The starting design is an 89-residue minibinder set against a type II toxin-antitoxin system PemK/MazF family toxin from Alphaproteobacteria.

Target: MKRGAVVLAVVPGEYGKPRPAVVVQSNLFIPHHPSIIICPITSELQDTPISRLPVHSTKKNGLHLPSEIMIDKVIALHRKRIGPVIGALDEDTMLQLSRLLATFLGIAG

Starting binder: SLAAFLARFKRRFEEGAPDLAYPGDPNYFELMGPGPPDPERVRLVFEFELKFLKSDDDDDEDGITPEDRAVMIALLEEALVYVRALLAQ

In silico complex, binder last:
């Protein structure tokens, strides 16, 4: 599991239901840190530019519908809440996501 | 067919109690494909959710009651018998 992997995840408050999520934690900290930071992915499109990043479904990313990455819902999950890898986002999408996260978190310099 | 089975499973899942019928992000059932469902994907999703629900964590962060948890576990166990039989063919 690396940064950019699309995984199944159980986010608190969602009744134990898995949903897709993208791993955004640094590769340096993924092997040993007790939690994994993710952004949830949803097919309920809102088209809100900074808080959502549109992503098409592809075989590589494991998504079945046009979706949005939820930047404003970035969260750290205990490893038990992270399930199997179902795909990966491409490098261009991860670059855009990284820029939006920095903006949303107020660390863009 | 797997598609017919998933439609019945979804209905049972939503009818079990109001708490089980999540007002929902459609992603859960869409993970398994809006076209022909993929039995390998269905197995992955159901196995992971079942493992999560059976964990010893008594934390109620997820908003599910012990009664609803038991119903979900039973439904997922039944569904996995069917899906695993399909994959063995």
């Amino acid at each position: 599991m690396k940064r950019g992997a699309v995984v199944l995840a159980v986010v608190p408050g969602e009744y134990g239901k898995p949903r897709p999520a993208v791993v955004v934690q640094s590769n340096l900290f993924i092997p040993h840190h007790p939690s994994i930071i993710i952004c949830p992915i949803t097919s309920e499109l809102q088209d809100t530019p900074i808080s959502r990043l549109p992503v098409h479904s592809t075989k590589k990313n494991g998504l079945h519908l046009p979706s949005e990455i939820m930047i404003d819902k970035v969260i750290a999950l205990h490893r038990k809440r992270i399930g199997p890898v179902i795909g990966a986002l491409d490098e261009d999408t991860m670059l855009q996501l990284s820029r939006l996260l920095a903006t949303f978190l107020g660390i863009a310099g | 067919s797997l598609a017919a089975f998933l439609a019945r499973f979804k209905r049972r899942f939503e009818e079990g109690a109001p708490d089980l019928a999540y007002p929902g992000d459609p992603n859960y059932f869409e993970l398994m494909g809006p076209g022909p469902p993929d039995p390998e994907r269905v197995r992955l999703v159901f196995e992971f959710e079942l493992k999560f629900l059976k964990s010893d964590d008594d934390d109620d962060e997820d908003g599910i009651t012990p009664e609803d948890r038991a119903v979900m576990i039973a439904l997922l166990e039944e569904a996995l018998v069917y899906v695993r039989a399909l994959l063995a063919q």

The binder's third helix lays Phe48 into a patch that includes target Leu8, Val10, Pro18 and Pro84, while Leu31 reaches in from the second helix. Acidic binder loops on either side pair with target Arg19, Lys80 and Arg81. All structures and outcomes here, however plausible, are computed predictions and not measurements.

Each step mutates the incumbent, the best design so far, and is compared with it. Mutations always refer to the binder and carry forward only when the variant is superior.

## Step 1

Q: What does L20M/L31P/D62L do to the design?

A: It is inferior by the score. Met20 gains packing on target Tyr15, but Leu62 loses the salt bridge to target Arg81. Pro31 gives up leucine's contacts with target Leu8, Pro18, Pro20 and His64. A proline that removes hydrophobic packing and may distort the second helix is a likely culprit, though it is not tested alone.

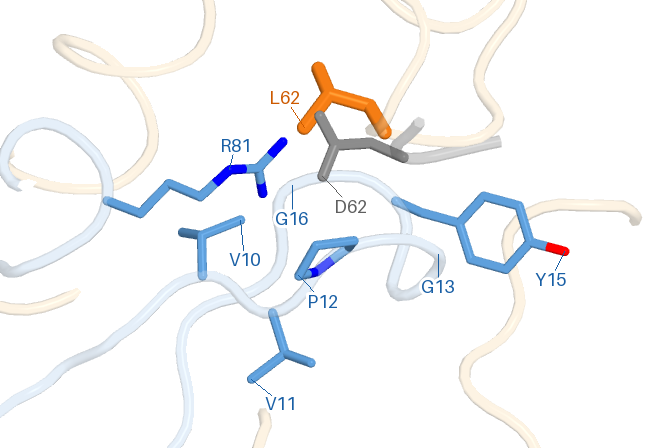
D62L near target Tyr15 and Arg81, with the old side chain gray, the new one orange and target residues blue. The close-ups each come from a single predicted structure, whose polar contacts are dashed; the text follows the consensus of the predictions, so the two can differ.

## Step 2

Q: How does M32L, in the second helix, fare?

A: The score is essentially unchanged. Methionine and leucine both only graze target His64, so the swap probably has little packing to alter. Binder Asn27 loses its hydrogen bonds to target Ser43 at no evident cost.

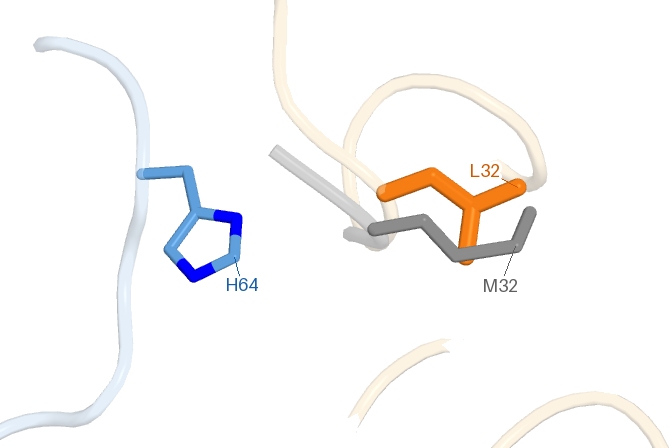
M32L beside target His64.

## Step 3

Q: What follows from the loop mutations D19T/Y22R/G33A?

A: The variant is about level with the incumbent. Arg22 still packs against and hydrogen-bonds to target Tyr15, although tyrosine's contact with target Lys17 goes. Binder positions 19 and 33 hardly engage the target before or after, which may explain their tolerance.

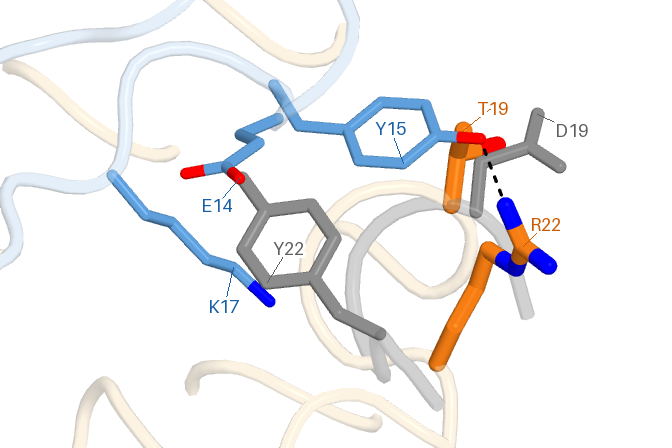
Y22R and D19T with target Glu14, Tyr15 and Lys17.

## Step 4

Q: What happens with Y22L alone?

A: It is neither superior nor inferior by the score. Leucine stays against target Tyr15 but gives up the hydrogen bond to its backbone and the packing on target Lys17. This loop position apparently does not need tyrosine's ring or hydroxyl.

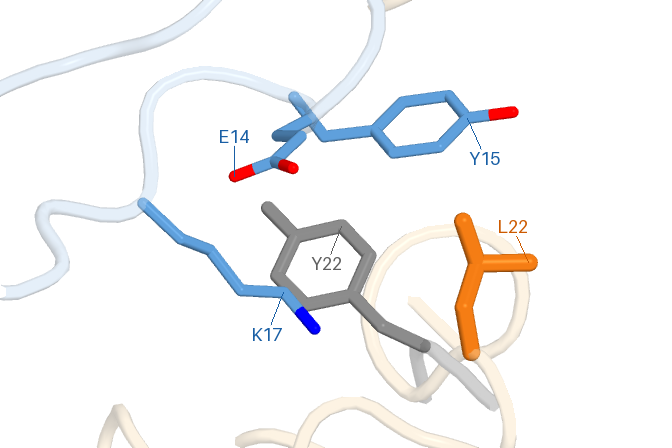
Y22L with target Glu14, Tyr15 and Lys17.

## Step 5

Q: How does G33Y/F48M/F52E compare?

A: By the score, it is inferior. In the third helix, Met48 keeps part of phenylalanine's footprint but no longer reaches target Val10, Arg81, Ile82 or Pro84. Glu52 forms a salt bridge with target Arg81, and Tyr33 finds no lasting partner. The new charge pair plausibly cannot repay the lost aromatic packing, though the mutations' effects are not separated.

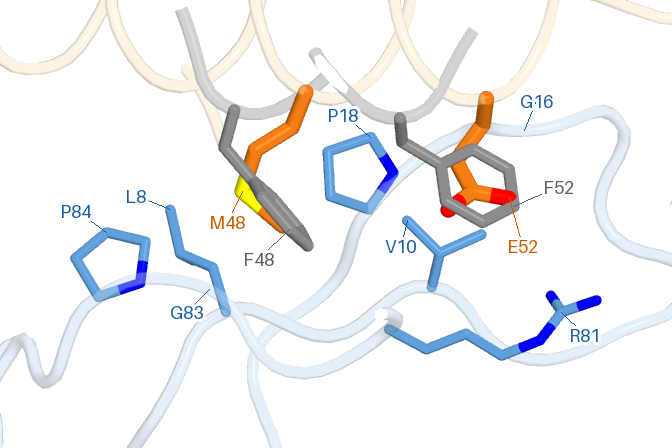
F48M and F52E among target Leu8, Val10, Pro18, Arg81 and Pro84.

## Step 6

Q: What is the effect of N27I/L31Q/E49K?

A: The variant is far inferior by the score. It cannot be placed reliably on the target, so its contacts are unknown. In the incumbent, Asn27 hydrogen-bonds to target Ile41 and Ser43, Leu31 covers target Leu8, Pro18 and Pro20, and Glu49 lies against target Gly16 and Pro18. Removing a polar group, making a hydrophobic contact polar and reversing a charge may together disturb too much.

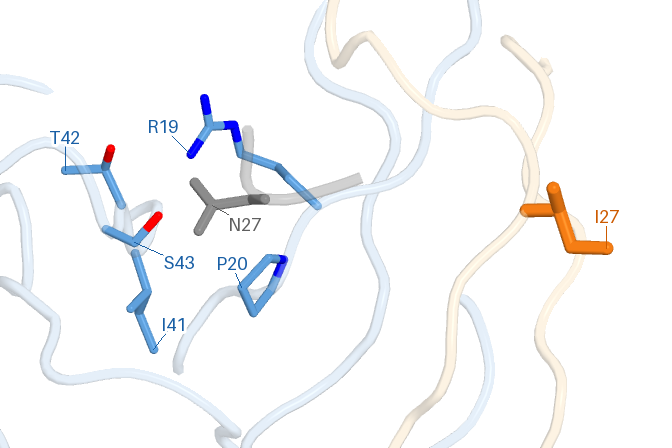
N27I, superimposed on the earlier design's pose, near target Ile41, Thr42 and Ser43.

## Step 7

Q: Where does V45K, in the third helix, leave the design?

A: It comes out inferior by the score. Lysine touches target Leu8 as valine does, but binder Leu31 loses its own contact with that residue. A long, charged side chain probably fits poorly beside this hydrophobic patch.

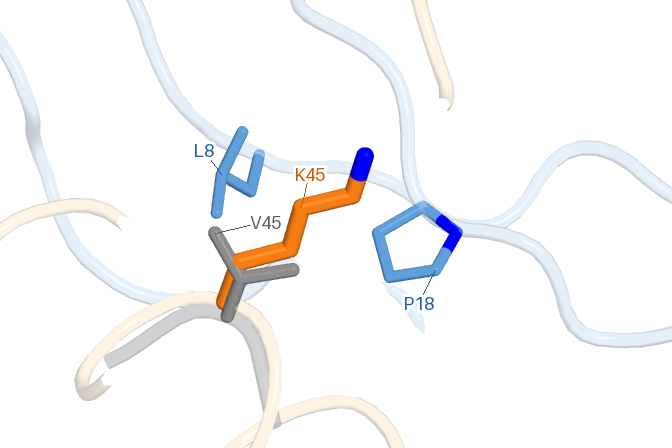
V45K beside target Leu8 and Pro18.

## Step 8

Q: How does D19A/E49L/F52P turn out?

A: It is inferior by the score, and by a wide margin. Pro52 loses phenylalanine's packing on target Val10, Gly16 and Arg81, while Leu49 keeps target Pro18 but not Gly16. Binder position 19 stays peripheral. Proline may also deform the third helix, since binder Arg41 lets go of target Gly62 and Ile86, but its share is not isolated.

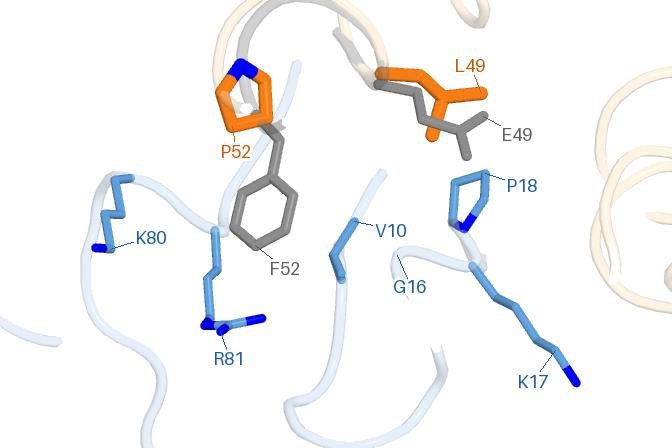
E49L and F52P with target Val10, Gly16, Pro18 and Arg81.

## Step 9

Q: What does D62P do in the acidic loop?

A: The score stays about the same. Proline drops aspartate's contacts with target Tyr15 and Arg81, while the backbone of binder Asp60 picks up a hydrogen bond to that arginine. The loop seems able to compensate, which adds to the suspicion of L31P in step 1.

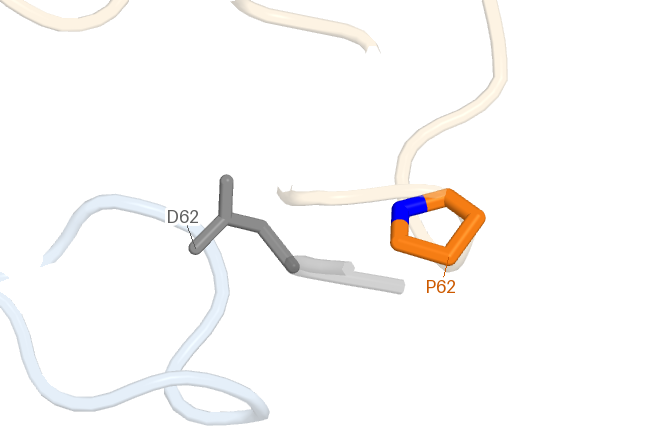
D62P, with the old binder superimposed on the new pose and no target residue near enough to draw.

## Step 10

Q: What comes of E49Y/F52Y/D56N?

A: The variant is superior by the score and becomes the incumbent. Tyr49 keeps glutamate's contacts with target Gly16 and Pro18 and adds target Lys17. Tyr52 preserves phenylalanine's packing and adds a hydrogen bond to target Arg81. In the following loop, Asn56 hydrogen-bonds to target Lys80, where aspartate has no lasting contact. Tyrosine plausibly suits this mixed surface by offering both a ring and a polar tip, but the credit belongs to the set.

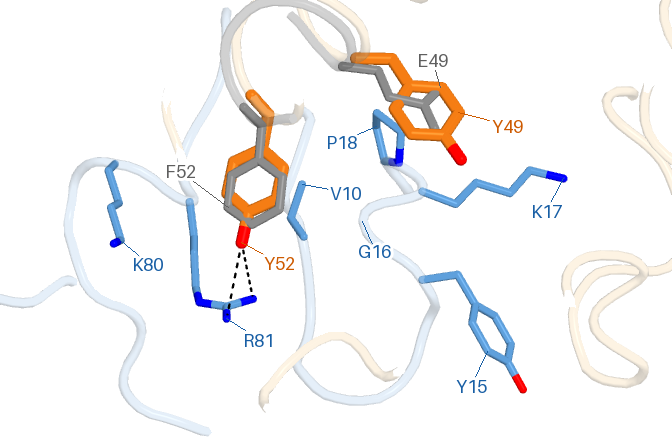
F52Y and E49Y against target Val10, Gly16, Lys17, Pro18 and Arg81.

## Step 11

Q: How does D25E/M32L/L44E compare with this incumbent?

A: It is inferior by the score. The longer Glu25 reaches target Arg19 and Thr42 but approaches the like charge of target Glu44. Leu32 loses a backbone hydrogen bond to target His64. The binder's own Glu44 puts a charge where leucine rests on target Pro84. Any of these liabilities could contribute.

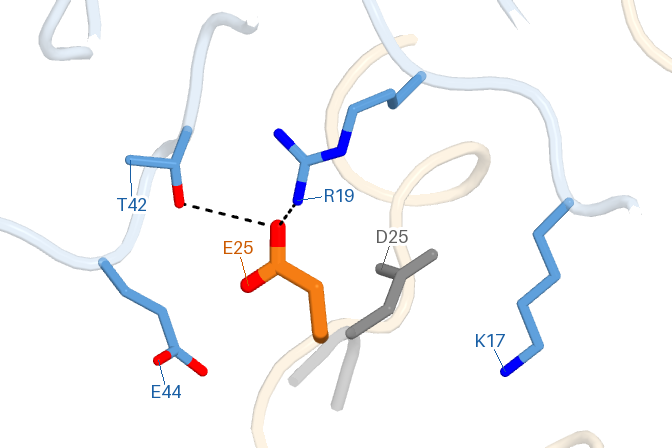
D25E among target Lys17, Arg19, Thr42 and Glu44.

## Step 12

Q: What does the loop mutation G33L bring?

A: The result is roughly a tie. The backbones of binder residues 31 to 33 lose their hydrogen bonds to target His64, and Leu33 makes no lasting contact. Binder Met32, however, settles onto target Leu8 and Pro18, which may offset the loss.

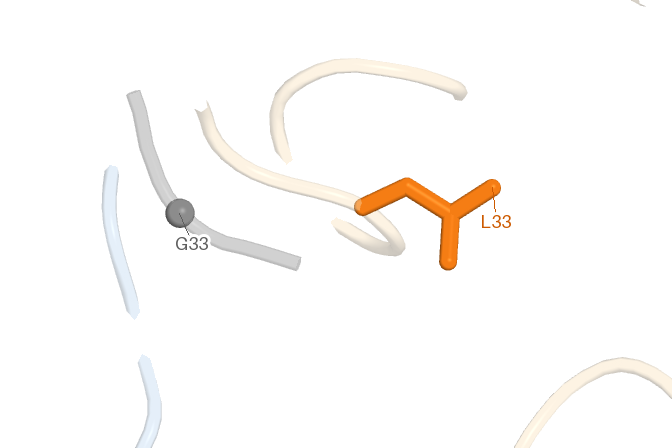
G33L, with the old binder superimposed on the new pose and no target residue within drawing range.

## Step 13

Q: How does the design respond to Y22H?

A: The score hardly moves. In this incumbent Tyr22 rests on target Glu14, whereas histidine holds no stable contact. Together with the arginine and leucine variants, this suggests that the position contributes little.

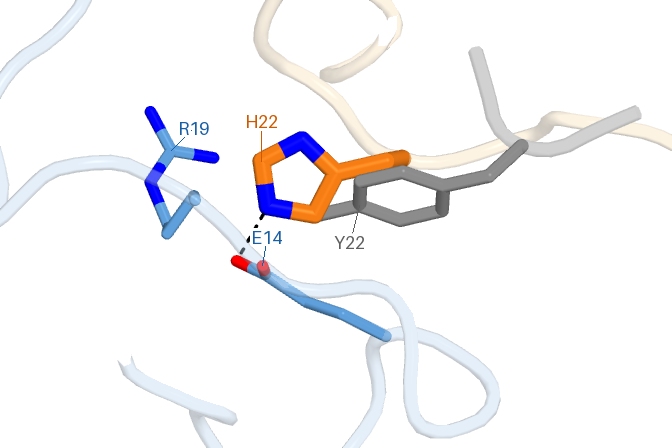
Y22H near target Glu14 and Arg19, with the old binder superimposed on the new pose.

## Step 14

Q: What results from F13I, in the first helix?

A: By the score it is superior, so Ile13 carries forward. Neither this incumbent's Phe13 nor the isoleucine touches the target consistently, although binder Tyr52 gains packing on target Lys80. The contacts do not really explain the gain, which may arise within the binder's fold.

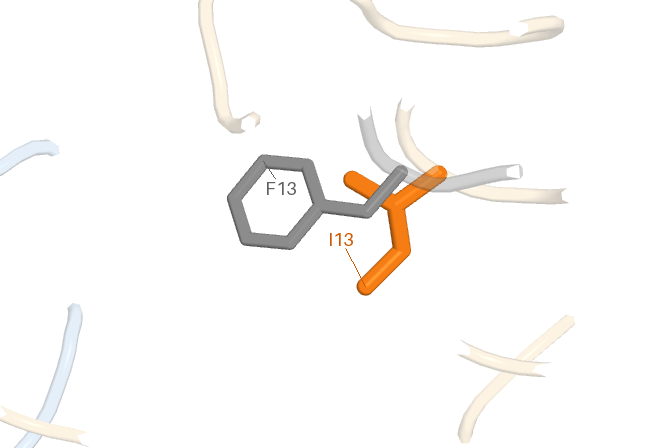
F13I, with no target residue close enough to show.

## Step 15

Q: How does L31Y/F48Y/I64H fare?

A: This combination is inferior by the score. Tyr31 loses leucine's contacts with target Leu8, Pro20 and His64. Tyr48 gains a hydrogen bond to the backbone of target Arg81 but loses target Ile82, and His64 in the binder packs on target Tyr15 as isoleucine does. A poor fit of the larger ring at position 31 is a reasonable, unproven explanation.

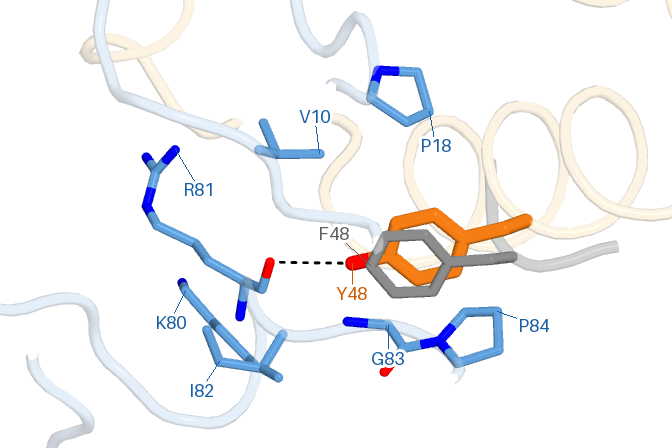
F48Y among target Val10, Pro18, Arg81, Ile82 and Pro84.

## Step 16

Q: What results from L2P, in the first helix?

A: The variant proves inferior by the score. Neither residue has a lasting target contact, yet binder Leu20 loses its hold on target Tyr15 and Lys17. The effect is presumably indirect, perhaps through altered packing of the first helix.

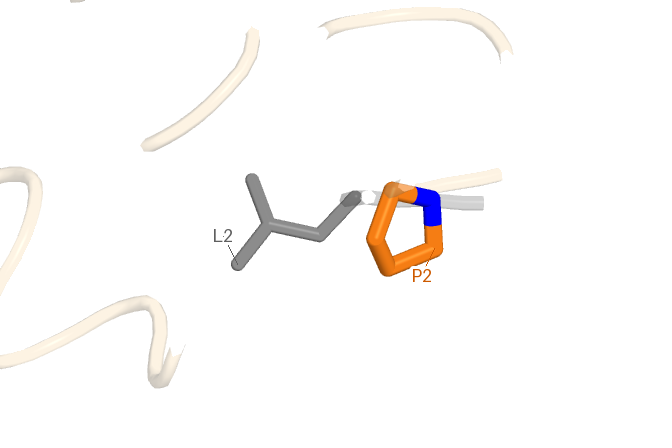
L2P, with no target residue close enough to show.

## Step 17

Q: What does E30W do in the second helix?

A: It scores on a par with the incumbent. Glu30 has a salt bridge to target Arg19 and hydrogen bonds to target Thr42 and Ser43, and tryptophan keeps none of them. Such polar contacts may yield little net benefit because water competes for the same groups.

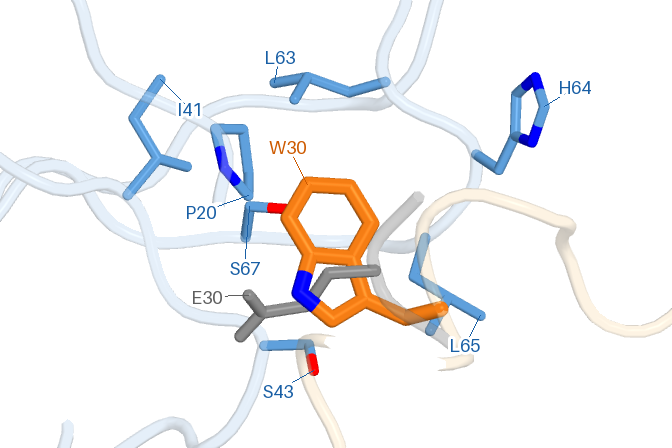
E30W near target Pro20, Ser43, His64 and Leu65.

## Step 18

Q: What happens with D25E alone?

A: It is superior by the score and joins the incumbent. Aspartate pairs with target Lys17, whereas glutamate, one carbon longer, pairs with target Arg19, hydrogen-bonds to target Thr42 and packs on target Glu44. The added reach seems to suit this loop. That points suspicion in step 11 toward L44E, since M32L alone changes little, although the backgrounds differ.

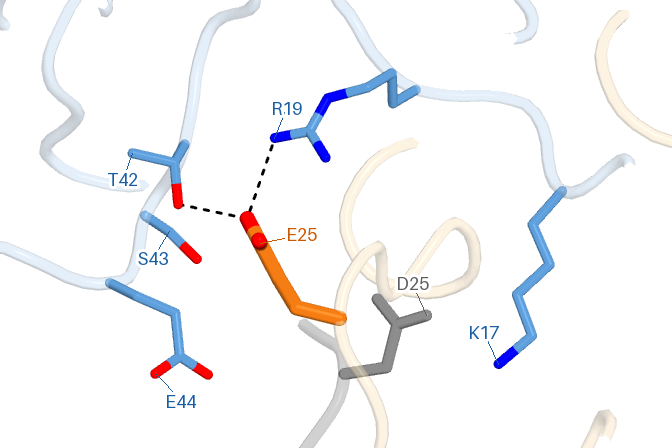
D25E with target Lys17, Arg19, Thr42, Ser43 and Glu44.

## Step 19

Q: How does V45T/Y52F/E61D compare?

A: The score marks it as inferior. Phe52 keeps its packing but loses the hydrogen bond to target Arg81, and the shorter Asp61 loses the salt bridge to the same residue. Thr45 brings a polar group against target Pro18, which valine only brushes. Poorer engagement of target Arg81 is a plausible cause, though no mutation is isolated.

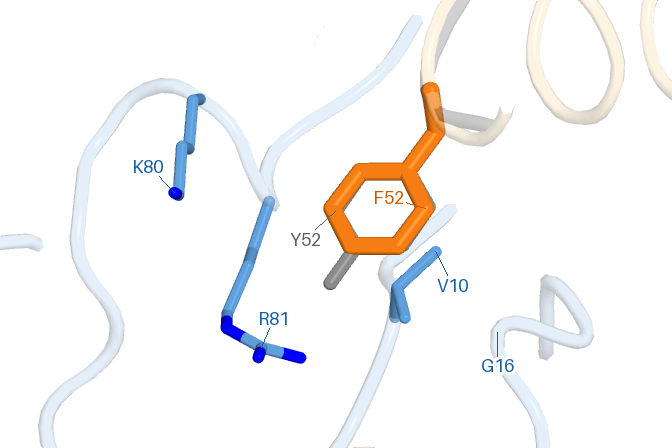
Y52F with target Val10, Gly16, Lys80 and Arg81.

## The overall best and what the target wants

The best design is the incumbent from step 18, carrying F13I/D25E/E49Y/F52Y/D56N. It is far superior to the start by the score, and its interface is predicted with confidence.

Final binder: SLAAFLARFKRRIEEGAPDLAYPGEPNYFELMGPGPPDPERVRLVFEFYLKYLKSNDDDDEDGITPEDRAVMIALLEEALVYVRALLAQ

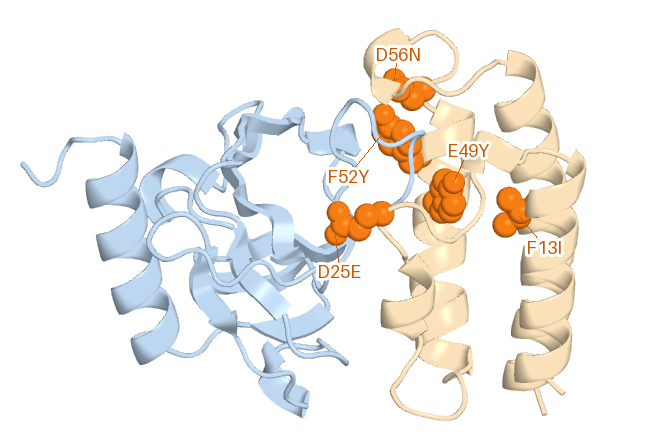
The whole final complex, with the target pale blue, the binder pale orange and side chains that differ from the start as orange spheres.

The predictions favor an aromatic face on the binder's third helix. Phe48 covers the patch around target Leu8, Val10, Pro18 and Pro84, Tyr49 lies along target Gly16 to Pro18, and Tyr52 both packs against and hydrogen-bonds to target Arg81. Leucines at binder positions 31 and 44 cover target Pro20 and Pro84, respectively. Every variant replacing Leu31, Leu44 or Phe48 is inferior, though each also carries other mutations.

Around this core, the predictions favor polar side chains that can reach the target's basic residues: Glu25 for target Arg19, Asn56 for target Lys80 and Glu61 for target Arg81. Binder positions 22, 30, 33 and 62 tolerate some substitution, and isoleucine is preferred to phenylalanine at position 13, off the interface.

For predicted binding, it appears best to avoid proline in the binder's helices, charge at positions 44 and 45 beside the hydrophobic patch, and loss of the aromatic rings at positions 48 and 52.